The target is a SnoaL-like polyketide cyclase from Mycobacteriaceae, possibly just one domain of it.

Target sequence: MMNKPSTPMLYEFELINEAKAQSDAELSELADKICELFTEDVVLEDTSTDDRVKGSQQLHAYVMGLFGPYSNVRIEPTEVIDSVENKVSTMLIEISGDHTGDLYGYPATGRRVKFPAVAIYRCNDDCTKVRHETLAYDTGYIIEQIKN

Starting binder sequence: MPLREALRRDGGLVERELRRGIAFLRRQRRRRGRPPPAGQVRKFYRALFALWRAVDLLRESPEGRDPRVRRSVARVARVALEMDRVLRR

All structures and binding changes described here are computed predictions rather than measurements.

What does Y to F at position 45, in the binder's third helix, do in the first trial? It scores far below the parent sequence, here the starting binder. Y45 rests against the target's H60, A61 and M64, whereas the variant has no reliable placement on the target. Only a hydroxyl is removed, and the contacts do not explain so large a drop.

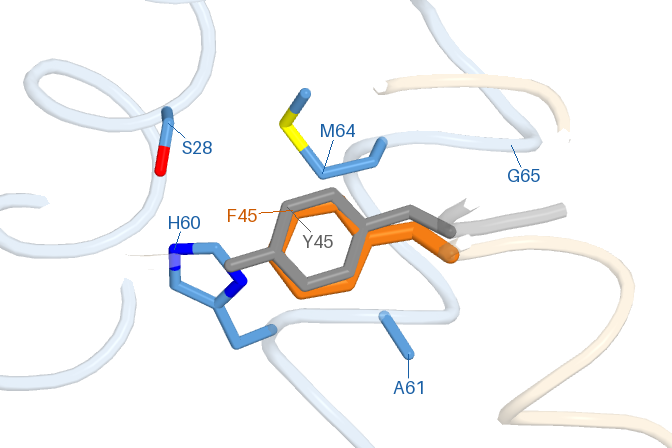
Y to F at position 45 near target H60, A61 and M64, with the old side chain gray, the new one orange and target residues blue. In every panel, a dashed line is a polar contact in that particular model; only those that persist from model to model count as bonds in the text.

How does the third helix take R to L at position 42, R to L at position 46 and F to V at position 49? Together they are predicted to diminish binding sharply. Binder R42 forms a salt bridge with target D24, touches L27 and F67, and hydrogen-bonds to the F67 backbone. Binder R46 lies against target G65 and bonds to the D102 backbone, while F49 covers target D51, R52, V53, A61 and Y62. No dependable complex emerges, plausibly because leucine cannot make those polar bonds and valine fills less space than a ring.

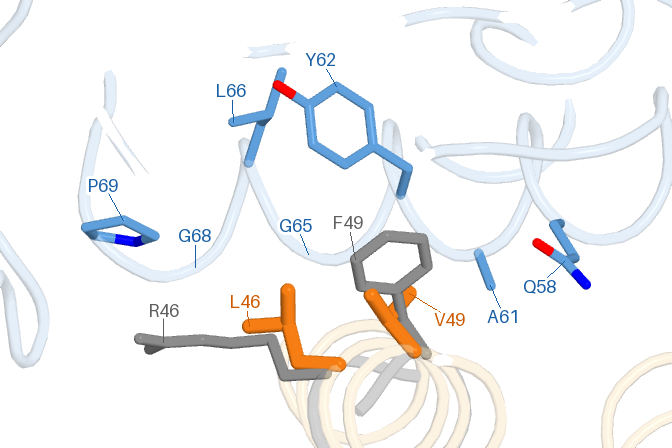
F to V at position 49 and R to L at position 46, laid onto the earlier pose near target A61, Y62, G65 and P69.

What about Q to E at position 40, A to V at position 50 and W to F at position 52, all in the same helix? This trial scores far below the parent sequence. Binder Q40 hydrogen-bonds through its backbone to target D24, W52 leans on target Q58, and A50 has no regular partner. The variant's placement is uncertain. A new negative charge near D24 could be unfavorable, but no edit can be singled out.

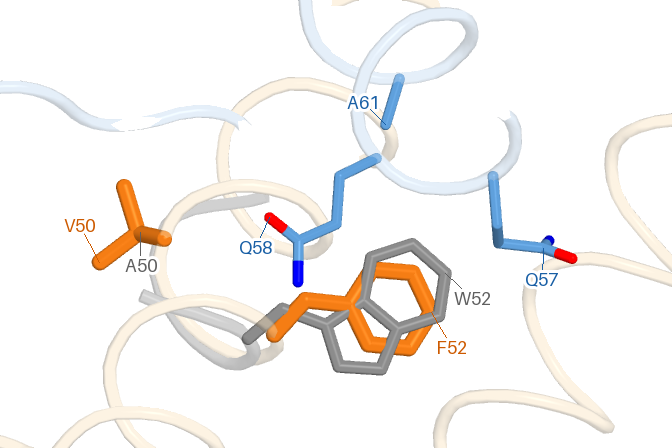
W to F at position 52 and A to V at position 50, with target Q57, Q58 and A61.

And Y to N at position 45, R to H at position 46 and F to L at position 49? The combination is predicted to be very harmful. The rings covering the target's surface around A61 give way to smaller side chains, and histidine lacks the reach of the arginine that bonds to target D102. These losses may together explain why no convincing complex forms.

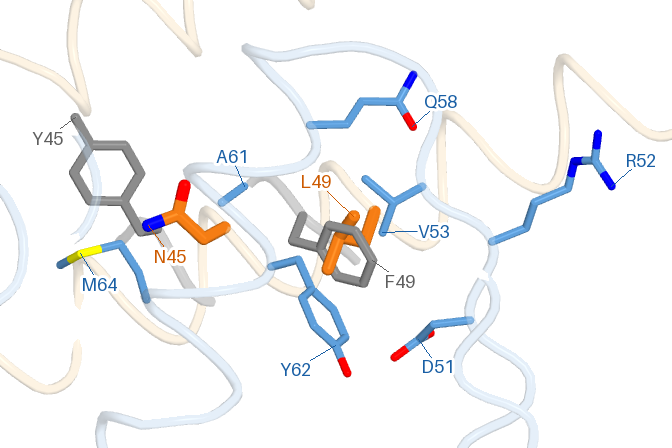
F to L at position 49 and Y to N at position 45, with target V53, A61, Y62 and M64.

What happens when Y to F at position 45 comes with A to E at position 74, in the fourth helix? The pair scores above the parent sequence and replaces it. Binder F45 covers target H60, A61 and M64 just as tyrosine does, although R42 loses its bond to the target's F67 backbone. Position 74 has no lasting target contact before or after, yet it is the only difference from the first trial. E74 therefore seems to help indirectly, perhaps by steadying the binder's fold.

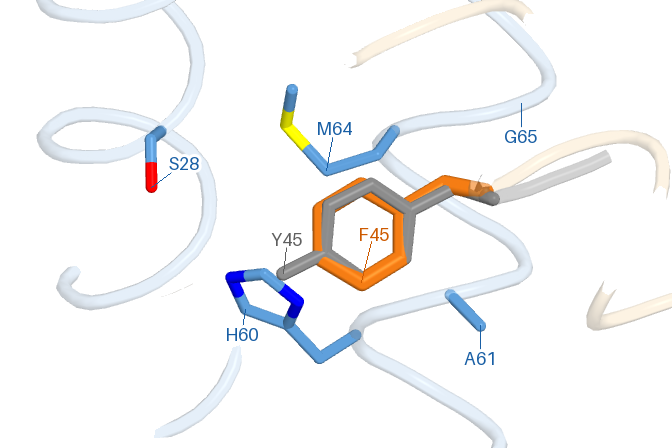
Y to F at position 45, with target H60, A61, M64 and G65.

How do G to P at position 11, in the second helix, and F to Y at position 45 compare? They score about level with the parent sequence, which is retained. Position 11 stays clear of the target, and Y45 keeps the partners of F45. Target Q57 gains a contact with binder W52 and loses its packing with D84, so the interface changes little overall.

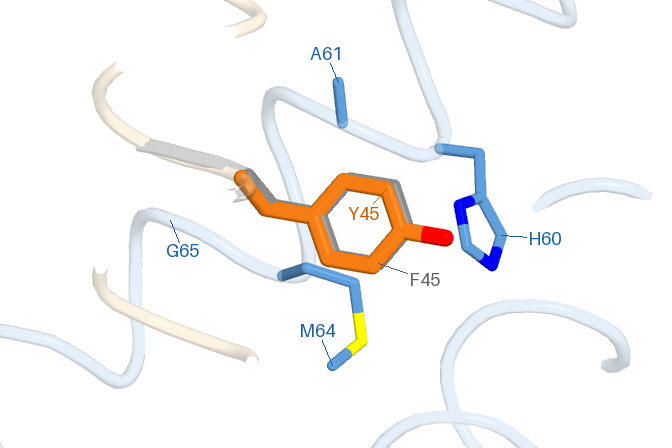
F to Y at position 45, with target H60, A61, M64 and G65.

What if F to Y at position 45 is paired with F to I at position 49? Binding is predicted to diminish greatly. Y45 keeps the same neighbors, while I49 retains target D51, A61 and Y62 but trades V53 for Q58. Binder R42 picks up target G68, but the backbone bonds from binder G39, Q40 and V41 to target D24 disappear. A branched side chain replacing a flat ring may shift the helix, though the tyrosine could also contribute.

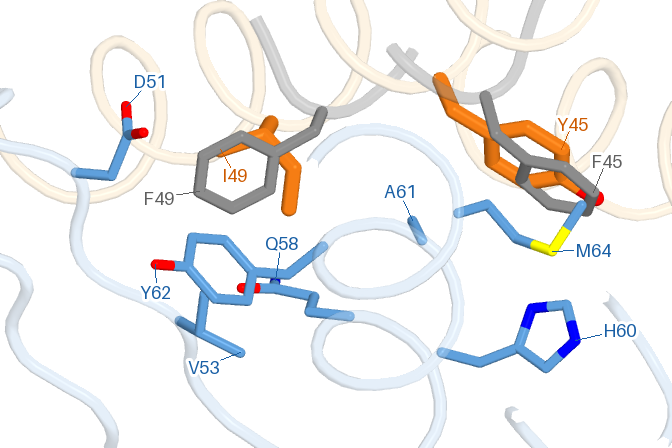
F to I at position 49 and F to Y at position 45, with target V53, Q58, A61, Y62 and M64.

What follows from R to G at position 46 and E to N at position 60, both in the third helix? The variant scores far below the parent sequence. Binder R46 lies along target G65 and P69 and reaches the D102 backbone, while E60 forms salt bridges with target R52 and K54. Glycine has no side chain and asparagine no charge, which probably accounts for the lack of a credible complex.

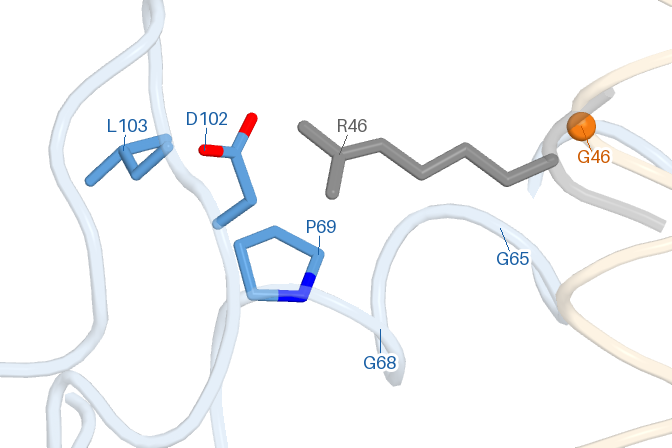
R to G at position 46, laid onto the earlier pose near target G65, P69 and D102.

What is the effect of L to A at position 18, in the second helix? It is predicted to be highly harmful. Binder L18 makes no sustained target contact, yet the variant has no trustworthy placement. The leucine may support the binder's own core, which the smaller alanine would leave underfilled.

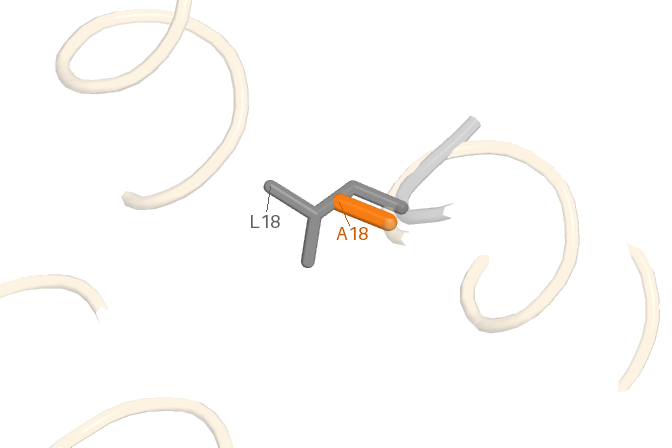
L to A at position 18, with no target residue close enough to draw.

How does D to E at position 84, in the fourth helix, fare? It scores well below the parent sequence, a large loss. Binder D84 both hydrogen-bonds to and presses against target Q57, and with glutamate the complex is no longer clearly defined. The charge is unchanged, which suggests that side-chain length matters here.

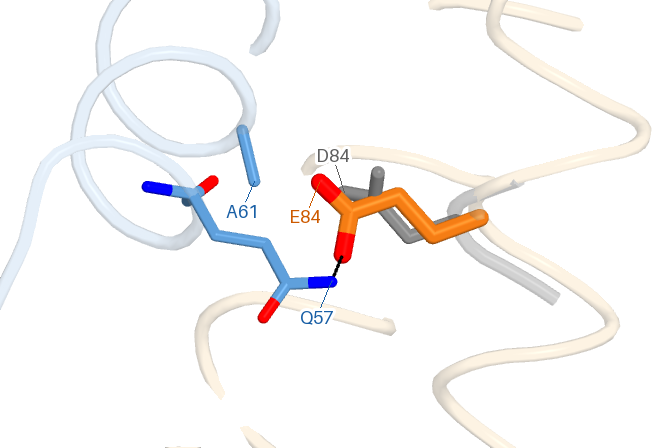
D to E at position 84, with target Q57 and A61.

What about E to Y at position 60? This edit is predicted to diminish binding severely. The binder's acid pairs with the target's positively charged R52 and K54, and the tyrosine variant finds no reliable placement. Both replacements tried here remove the negative charge, and this one does so alone, supporting a role for that pairing.

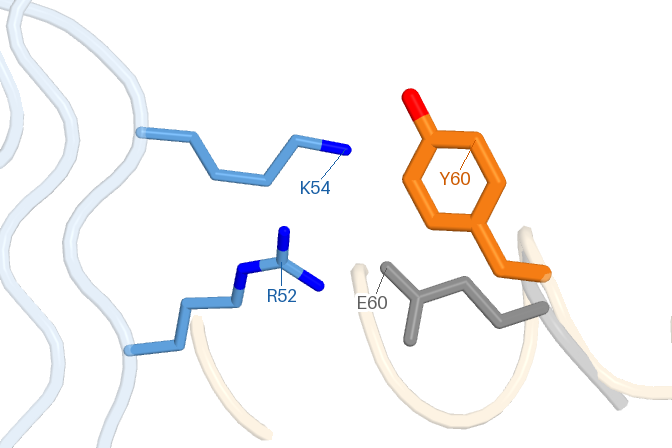
E to Y at position 60, laid onto the earlier pose near target R52 and K54.

What does W to Y at position 52 bring? It is predicted to boost binding, and the variant becomes the parent sequence. Binder W52 rests on target Q58, and Y52 keeps that contact while adding A61. The smaller ring may fit more snugly against this target helix while still offering a broad face.

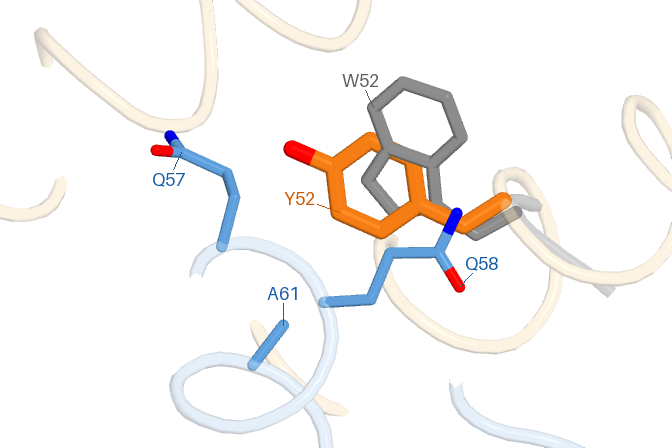
W to Y at position 52, with target Q57, Q58 and A61.

How do V to A at position 41, in the third helix, and L to F at position 81, in the fourth, turn out? They are predicted to be harmless but bring no gain, so the parent sequence stays. Binder A41 still touches target D24 and bonds to it through the backbone, an interaction that needs no particular side chain. F81 meets target Q57 as leucine does, although binder D84 loses its hydrogen bond there.

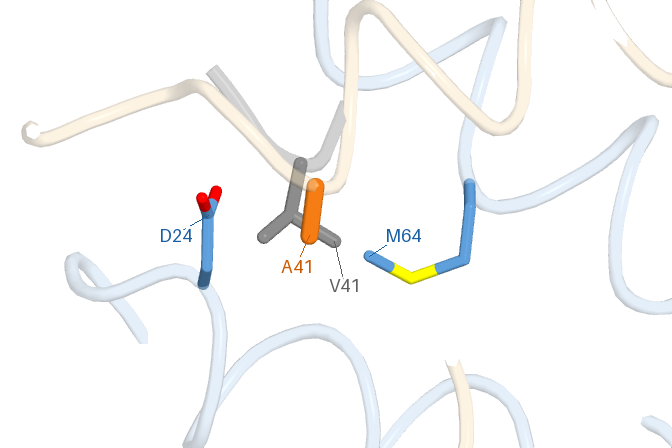
V to A at position 41, with target D24 and M64.

What comes of R to G at position 34 and R to Q at position 89, both in loops, with V to L at position 73 in the fourth helix? The set is predicted to be helpful and is carried forward in a new parent sequence. None of these positions holds a steady target contact before or after. Reduced positive charge or better internal packing might help this arginine-rich binder, but the edits cannot be credited separately.

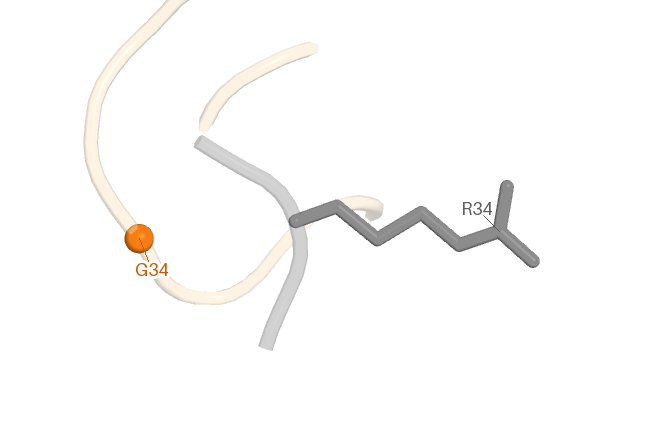
R to G at position 34, with the old binder laid onto the new pose and no target residue close enough to draw.

What about R to L at position 8 in the first helix, A to P at position 38 in a loop, and A to Q at position 77 in the fourth helix? Predicted binding is essentially unchanged, and the edits are not kept. Binder positions 8 and 77 remain off the interface, and position 38 only grazes target D24 with either residue.

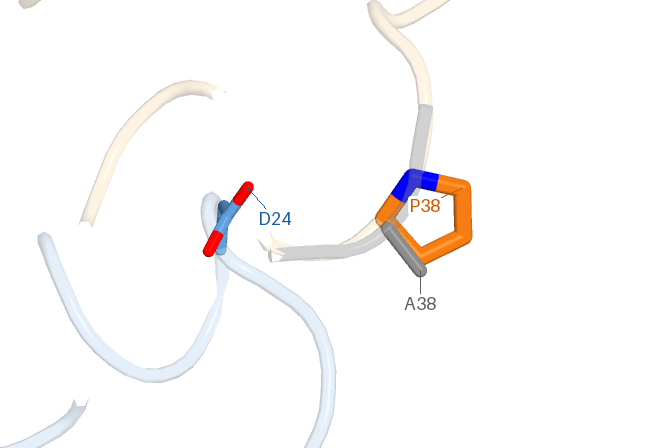
A to P at position 38, with target D24.

How does F to Y at position 45 do alone in the present parent sequence? It scores far below that sequence. The ring still covers target H60, A61 and M64. Binder R42 regains its bond to the target's F67 backbone and R88 forms a salt bridge with target D32, but V41 loses its backbone bond to target D24. That loss may outweigh the gains, although the mixed results at position 45 suggest that the preferred ring depends on the surrounding sequence.

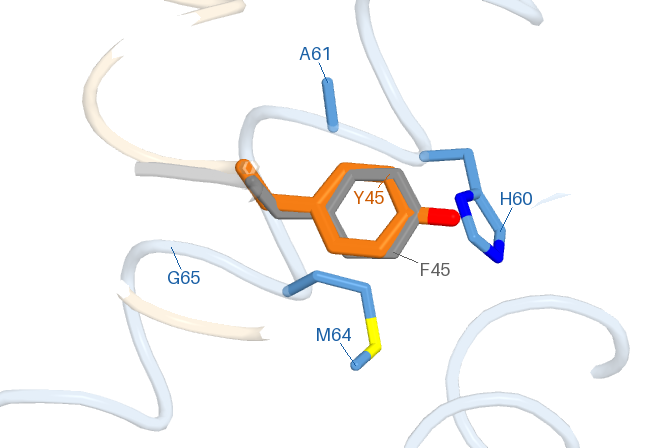
F to Y at position 45, with target H60, A61, M64 and G65.

And Y to N at position 52? It is predicted to be strongly harmful. Binder Y52 lies against target Q58 and A61, while the asparagine variant yields no dependable complex. A short polar side chain probably cannot cover the surface that tyrosine or tryptophan can.

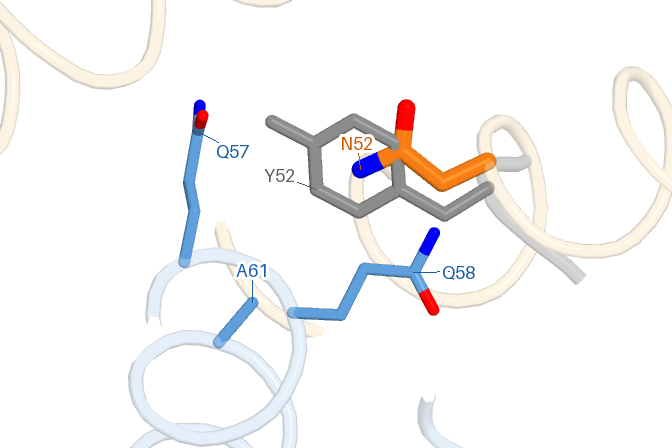
Y to N at position 52, with target Q57, Q58 and A61.

What results from R to L at position 8 with F to Y at position 24, in the second helix? The pair is predicted to diminish binding greatly. Neither binder position has a regular target partner before or after, though binder R53 stops packing against target R52. Since L8 is tolerated in an earlier combination, suspicion falls on Y24, whose hydroxyl might disturb the fold, but this trial does not isolate it.

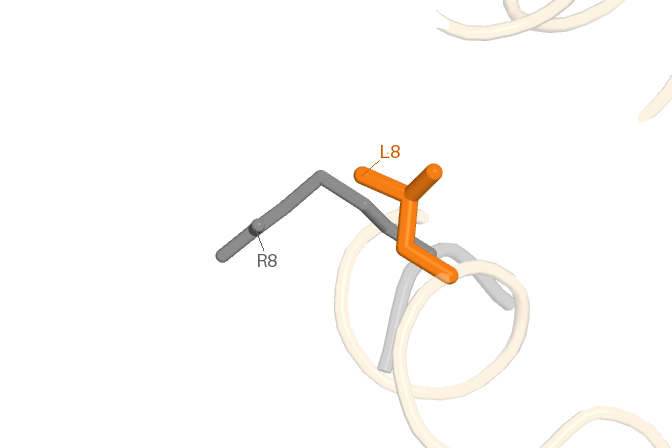
R to L at position 8, with no target residue close enough to draw.

What do G to Y at position 39, in the loop before the third helix, and D to P at position 56, within that helix, do? They score far below the parent sequence. Binder G39 bonds through its backbone to target D24, and D56 hydrogen-bonds to target Q58. The variant has no clear placement. Tyrosine could restrict the loop and proline could kink the helix, so either may be responsible.

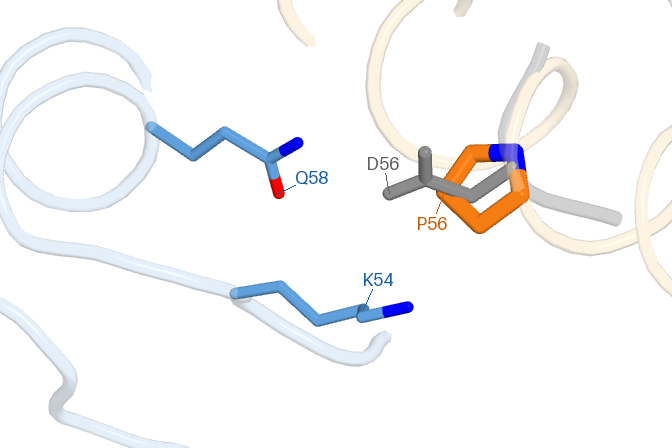
D to P at position 56, laid onto the earlier pose near target K54 and Q58.

Which design scores best overall? It is the one from the fourteenth trial, which scores far above the starting binder and has a confidently modelled interface. It carries R to G at position 34, Y to F at position 45, W to Y at position 52, V to L at position 73, A to E at position 74 and R to Q at position 89.

Final binder sequence: MPLREALRRDGGLVERELRRGIAFLRRQRRRRGGPPPAGQVRKFFRALFALYRAVDLLRESPEGRDPRVRRSLERVARVALEMDRVLRQ

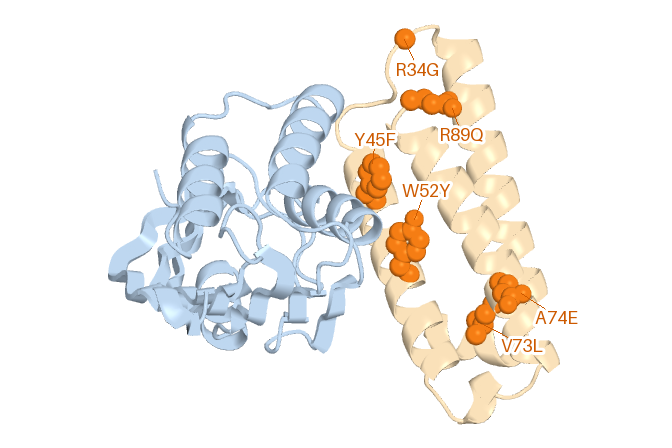
The whole final complex, with the target pale blue, the binder pale orange and side chains that differ from the start as orange spheres.

What does this target want from a binder? The predictions favor aromatic rings along the third helix: F45 against target H60, A61 and M64, F49 against V53, A61 and Y62, and Y52 against Q58 and A61. Around them, the best design holds target D24 with the backbone of binder G39 and V41 and the charge of R42, and reaches the target's D102 backbone with R46. Binder R53 pairs with target D50, D56 with target Q58, and an acid at position 60 with target K54. From the fourth helix, L81 and the short acid D84 meet target Q57, while R88 meets target H60.

The predictions argue against replacing the interface rings with small or nonaromatic side chains, removing the charge at position 60, lengthening D84, or losing backbone bonds to target D24. They also favor keeping binder L18, E74 and probably F24, even though none of these steadily touches the target.